Binder substitutions against the repressor CsoR

The starting design was a 78-residue helical minibinder against CsoR, the repressor of the copZA operon, from an Actinomycetes bacterium. Nothing was measured in the laboratory: every structure and outcome here was computed.

Target sequence: MNIPETDRDDIIRRLRRVEGQIRGVQQMIEDERECNDILTQFAAANRALSRAGFKFLSATMDQCRLHPDEADESGYTYETLEKMFLRLG

Starting design: SEVKRLVRQIIEALRNKDKERAEELLEKLKEAAEEKKEPHLFAQVKLFAAYWFKNGANNPEYQEDFEDFVKRMNKYLQ

Here is the predicted structure of the unmutated complex.
């Protein structure tokens, strides 16, 4: 299923921000920052990644609703979408 | 129209952070969506509600995610 270009661009932008957050965590570990500060930044990066993943899932579900025959042919059932949701954790 | 009314009511329950009300409405939406053969609509609403109450109902950062959900539903509701 193809998602709209605007959704794709936003998701990629969010992922680029996550890349920066991950590099920030790497630097904090190298700098021997306080454990709580490092874990807080880990949590922020994890949250940002999960939100980007859910935005991708949301755009996909939107296309499944708009194109139910194509969704069915591609195997996007409630069960498969629920599994994808649960994997985003 | 029953499905559309339920979706509107679920959106308001989510806005009000009323988990019990949203769950009651989702049970009704499941039945109504099955009758109308709209399983993808039910999946979309159900999974957003789960996401919202897990992460977003008490975290202002997720207000943008709620508004995105409403915007996506508007195509169905209008």

The binder's helix 3 lay along a largely hydrophobic target surface that included Phe54, Met61, Tyr78, Leu81 and Phe85. Its helix 4 made salt bridges with the target's Asp7, Arg14, Arg47, Arg51, Lys55 and Asp62. Each trial altered the incumbent, the best design so far, and was compared with it. Substituted residues always belong to the binder.

Trial 1. Ala43 to Asp, Lys46 to Arg, Glu64 to Ser and Asp65 to Glu together gave a poorer predicted binder. Arg46 gained a salt bridge with target Glu82, but position 64 lost its bridge to target Arg14, and Asp43 put a charge against target Tyr78. No single change could be blamed, and none was kept.

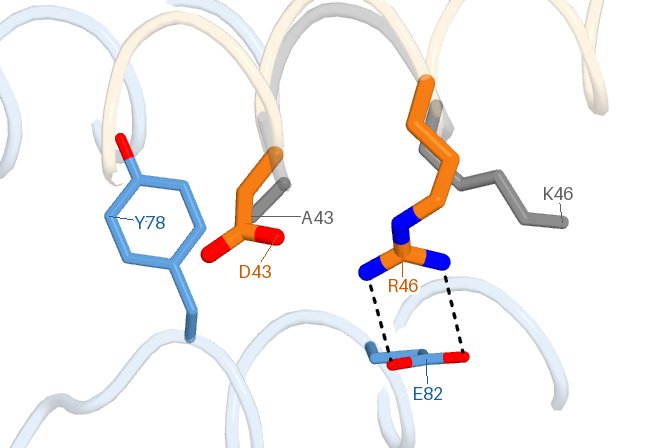
Ala43 to Asp and Lys46 to Arg near target Tyr78 and Glu82, with old side chains gray, new ones orange and target residues blue. Here and below, any dashes link polar atoms that lie close in one sampled model; the text goes by what most predictions agree on, which may be fewer bonds.

Trial 2. With Lys46 to Arg, Leu47 to Val, Tyr51 to Trp and Asp65 to Asn, predicted affinity decreased sharply. The model could not place this binder reliably, so its contacts offered no explanation. The starting design remained the incumbent.

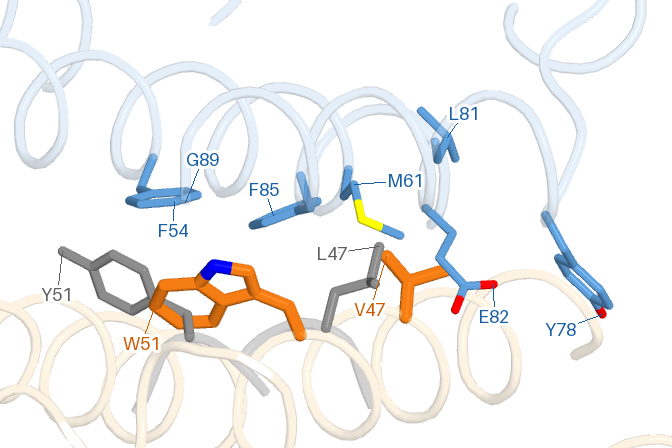
Leu47 to Val and Tyr51 to Trp, with target Phe54, Met61, Leu81 and Phe85.

Trial 3. Tyr51 to Met lowered predicted affinity and was dropped. Methionine still touched target Phe54 and Phe85, but a flexible chain may have fitted those rings less well than another aromatic ring did.

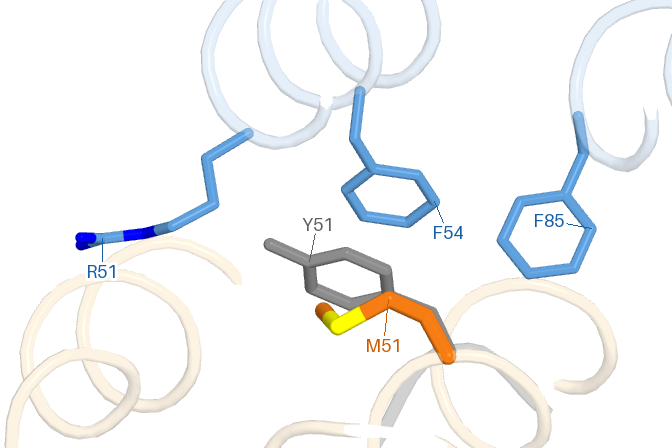
Tyr51 to Met beside target Arg51, Phe54 and Phe85.

Trial 4. Leu47 to Ala made a poorer predicted binder and was set aside. The short side chain on helix 3 still met target Met61 and Phe85 but no longer reached Leu81 or Glu82, probably leaving hydrophobic space unfilled.

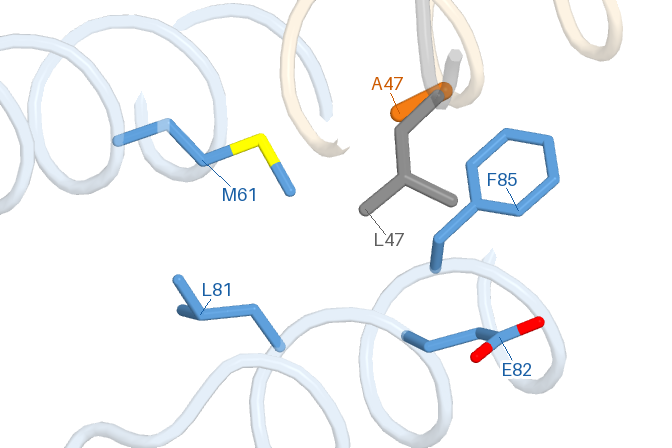
Leu47 to Ala among target Met61, Leu81, Glu82 and Phe85.

Trial 5. Leu47 to Phe increased predicted affinity greatly. The ring kept all of leucine's partners and also reached target Tyr78, suggesting that it filled the site more completely. Elsewhere, binder Tyr76 came to rest on target Arg65. This design became the incumbent.

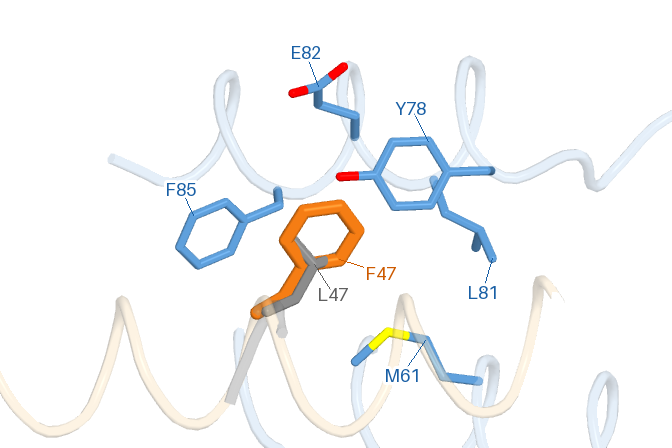
Leu47 to Phe among target Met61, Tyr78, Leu81, Glu82 and Phe85.

Trial 6. His40 to Tyr gave a better predicted binder and was carried forward. In the incumbent, this helix 3 histidine touched target Cys64 and Arg65 and hydrogen-bonded to the backbone of target Tyr76. Tyrosine preserved these contacts and added packing against the target's Pro68, Ala71, Tyr76 and Leu81, so broader coverage was the likely benefit.

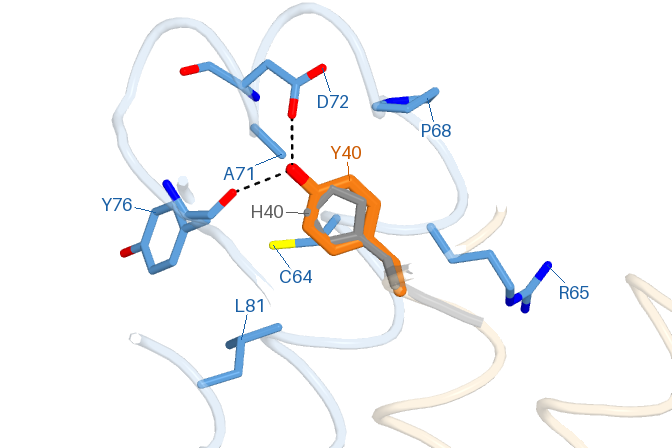
His40 to Tyr, with target Cys64, Arg65, Pro68, Ala71, Tyr76 and Leu81.

Trial 7. After Gln44 to Asp, predicted affinity was lower. Glutamine, a neutral donor and acceptor, had hydrogen-bonded to both Asp62 and Arg65 of the target. Aspartate lost those bonds and placed a negative charge near Asp62, where repulsion was plausible. Gln44 stayed.

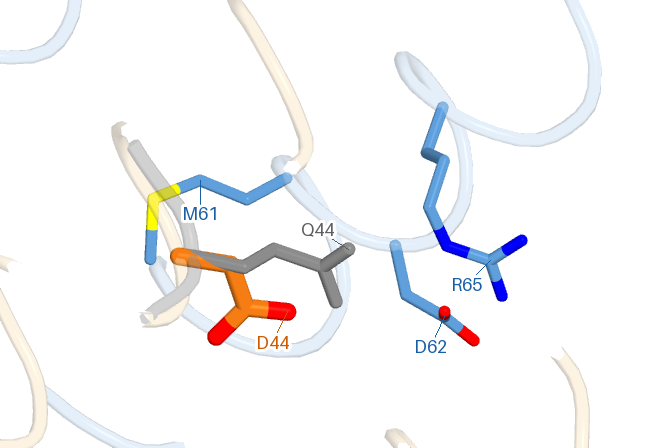
Gln44 to Asp near target Met61, Asp62 and Arg65.

Trial 8. Phe42 to Ala, Ala50 to Leu, Arg72 to Tyr and Lys75 to Asp together increased predicted affinity. On helix 3, positions 42 and 50 still touched target Tyr78 and Phe85, respectively. On helix 4, Tyr72 gave up arginine's salt bridges with target Asp7 and Asp62, but hydrogen-bonded to Asp7 and removed a positive charge near target Lys55. Asp75 formed a salt bridge with target Arg65, which lysine had only grazed. Credit could not be divided, and all four entered the incumbent.

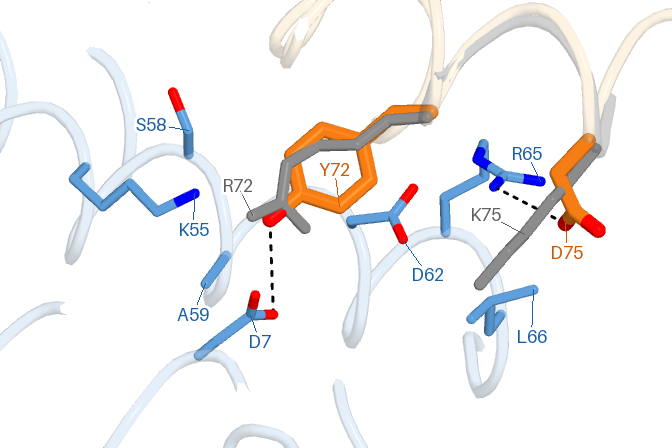
Arg72 to Tyr and Lys75 to Asp, with target Asp7, Lys55, Ser58, Asp62 and Arg65.

Trial 9. Pro39 to Phe decreased predicted affinity and was not kept. Proline had just brushed target Tyr78, and phenylalanine found no lasting partner. Binder Lys30 and Ala42 lost contact with Tyr78, perhaps because proline had helped shape the beginning of helix 3.

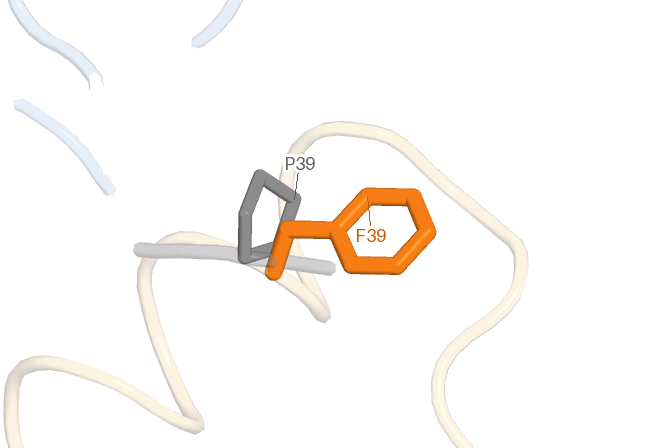
Pro39 to Phe, with no target residue near enough to be drawn.

Trial 10. Leu41 to Asp produced a much poorer predicted binder and was discarded. Both residues lay against target Arg65, and aspartate formed no salt bridge with it despite the opposite charge. The contacts did not explain so large a drop, though leucine may have suited the arginine's hydrocarbon stem or stabilized helix 3.

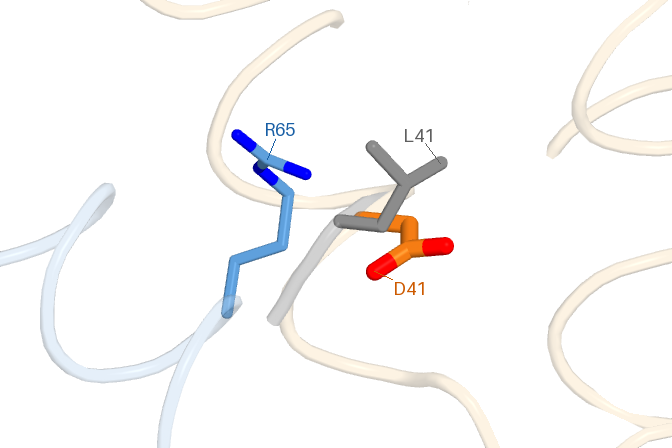
Leu41 to Asp beside target Arg65.

Trial 11. Glu61 to Leu left predicted affinity about the same, so the incumbent stood. On helix 4, a salt bridge with target Arg47 gave way to packing against it, while the backbone hydrogen bond to target Arg51 survived. The charge appeared dispensable.

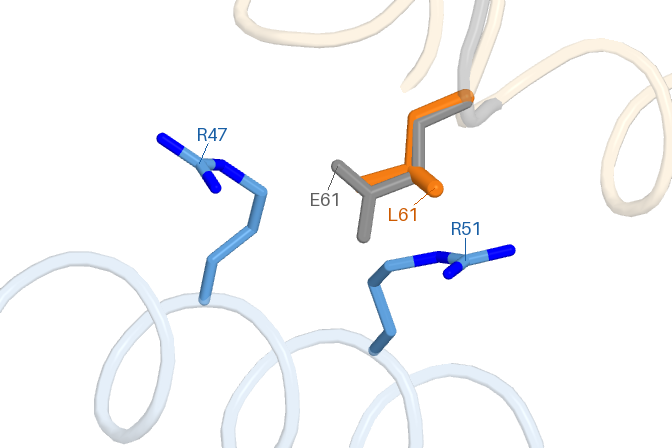
Glu61 to Leu near target Arg47 and Arg51.

Trial 12. With binder Tyr76 to Asp, predicted affinity was far lower. The helix 4 ring had rested on target Arg65. Aspartate formed a salt bridge there instead, while neighboring binder Asp75 lost its own. Aromatic packing seemed worth more than another acid competing for the same arginine, and Tyr76 was retained.

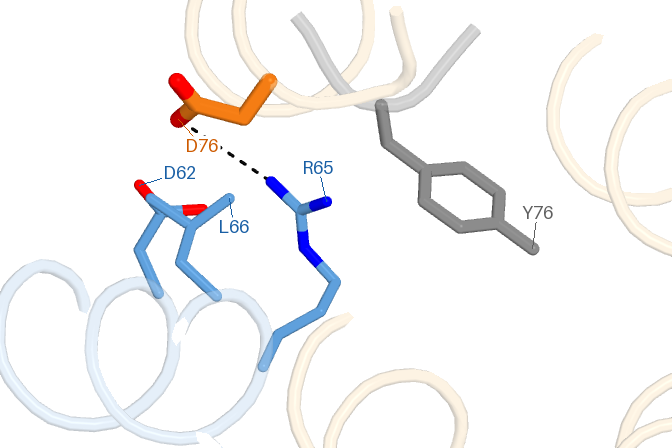
Tyr76 to Asp near target Asp62, Arg65 and Leu66, with the old binder superimposed on the new pose.

Trial 13. Leu41 to Ile made no appreciable difference to predicted affinity and was not adopted. Isoleucine leaned on target Arg65 as leucine had. Taken with the aspartate result, this suggested that hydrophobic character mattered more than exact shape.

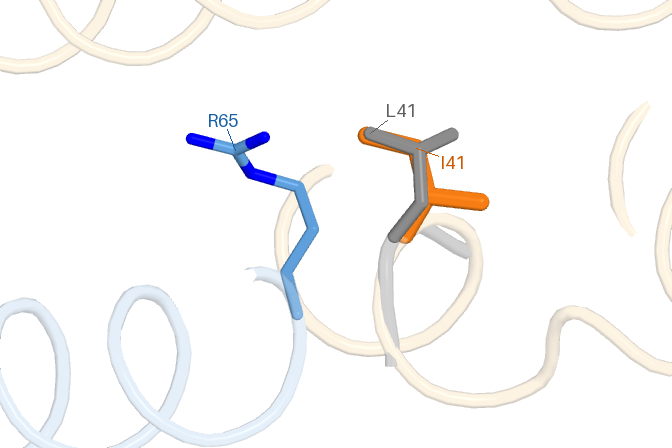
Leu41 to Ile beside target Arg65.

Trial 14. Ala43 to Gly decreased predicted affinity steeply, and alanine stayed. Its methyl group had nestled against target Tyr78 and Leu81, whereas glycine only skimmed Met61 and Tyr78. Losing the methyl probably left a gap and may have loosened helix 3.

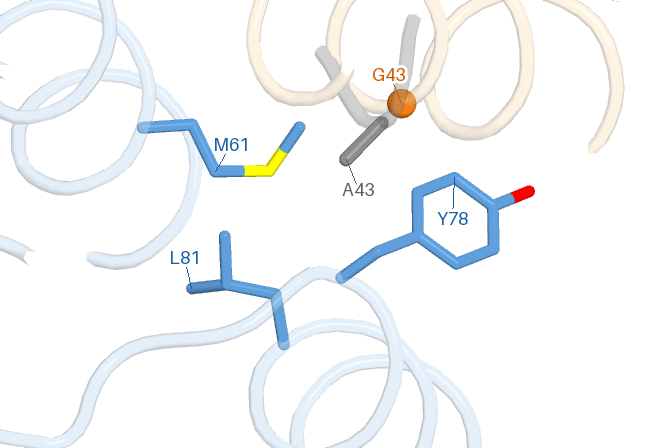
Ala43 to Gly near target Met61, Tyr78 and Leu81.

Trial 15. Glu64 to Asp left predicted affinity essentially unchanged, and the incumbent held. The shorter acid on helix 4 lost the salt bridge with target Arg14 and made only glancing contact with target Arg51, implying that this bridge contributed little.

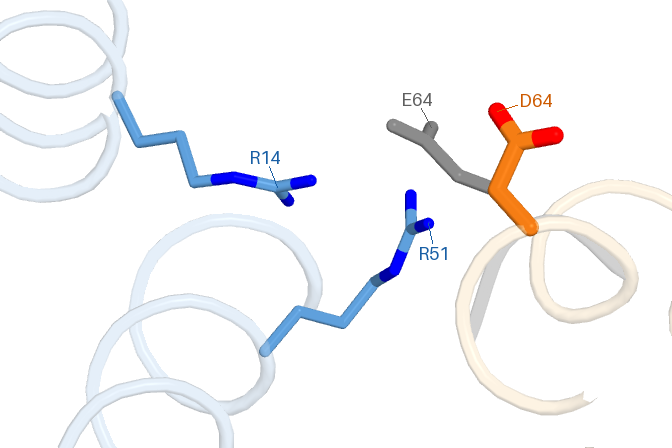
Glu64 to Asp near target Arg14 and Arg51.

Trial 16. Tyr40 to Glu, Phe47 to Tyr, Asn59 to Leu and Asp75 to Leu gave a far poorer predicted binder, and none was kept. Of tyrosine's broad footprint, Glu40 retained only target Arg65, and Tyr47 lost target Tyr78 and Leu81. Leu75 gave up the salt bridge with Arg65, while Leu59, in a loop, had no steady partner. Any of these changes could have contributed.

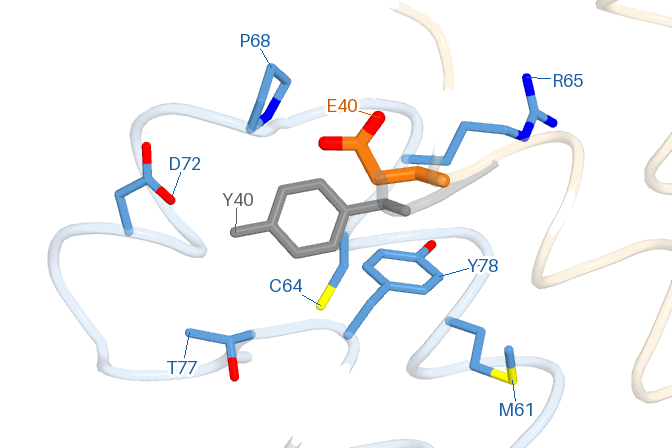
Tyr40 to Glu, with target Cys64, Arg65, Pro68, Asp72 and Thr77.

Trial 17. After Tyr72 to Met, predicted affinity was much as before, so tyrosine remained. Methionine lost the hydrogen bond to target Asp7 and the contact with Ser58, but still lay against Asp62 and added a backbone hydrogen bond to target Arg65. Tyrosine's ring and hydroxyl therefore seemed inessential.

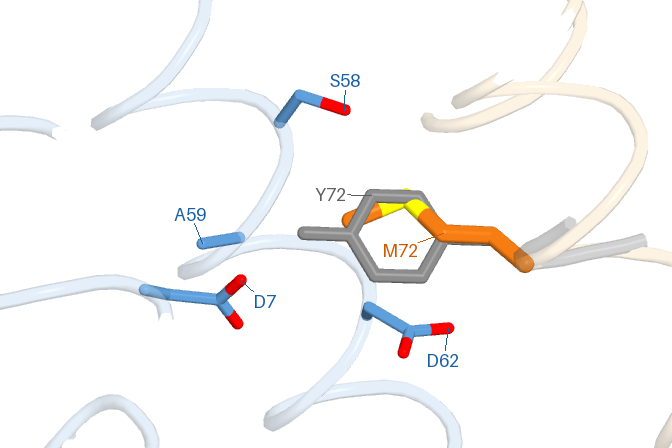
Tyr72 to Met near target Asp7, Ser58, Ala59 and Asp62.

Trial 18. Phe47 to Tyr, on its own, lowered predicted affinity. The ring kept its other partners but lost target Leu81. The added hydroxyl was probably awkward to accommodate in this mostly nonpolar site, and Phe47 stayed.

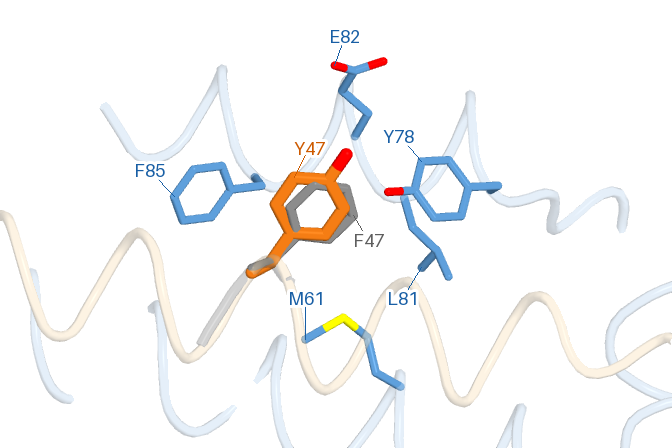
Phe47 to Tyr among target Met61, Tyr78, Leu81, Glu82 and Phe85.

Trial 19. Ala43 to Val yielded a much poorer predicted binder and was dropped. Valine still touched target Tyr78 and Leu81, but binder Lys30 and Ala42 lost their contact with Tyr78. With glycine also disfavored, the space seemed sized for a methyl group, although both replacements also form helices less readily than alanine.

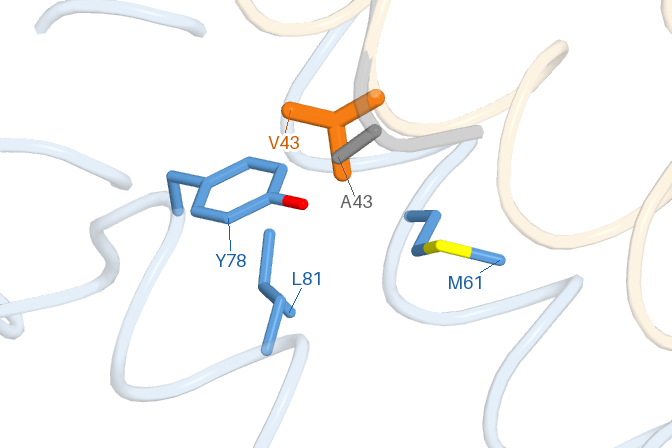
Ala43 to Val near target Met61, Tyr78 and Leu81.

The best design was the one from trial 8, carrying His40 to Tyr, Phe42 to Ala, Leu47 to Phe, Ala50 to Leu, Arg72 to Tyr and Lys75 to Asp. It was a far better predicted binder than the start, with a confidently modelled interface.

Final design: SEVKRLVRQIIEALRNKDKERAEELLEKLKEAAEEKKEPYLAAQVKFFALYWFKNGANNPEYQEDFEDFVKYMNDYLQ

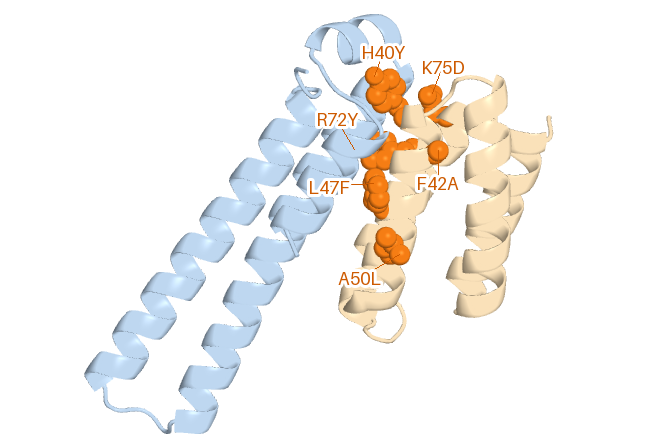
The final complex, with the target pale blue, the binder pale orange and the side chains that differ from the start as orange spheres.

Against this target, the predictions favored close-fitting side chains on the binder's helix 3. They preferred phenylalanine at 47 among target Met61, Tyr78, Leu81 and Phe85, tyrosine at 40 across target Cys64, Pro68 and Tyr76, and alanine at 43. Tyrosine at 51 did better than methionine beside target Phe54, and proline at 39 did better than phenylalanine.

Around target Arg65, they favored leucine or isoleucine at binder position 41, glutamine at 44 and tyrosine at 76. Asp75 also paired with that arginine, but its benefit was never isolated. Helix 4 positions 61, 64 and 72 tolerated the single replacements tried. The changes to avoid, by these predictions, were aspartate at 41, 44 or 76, glycine or valine at 43, and a small side chain or an added hydroxyl at 47.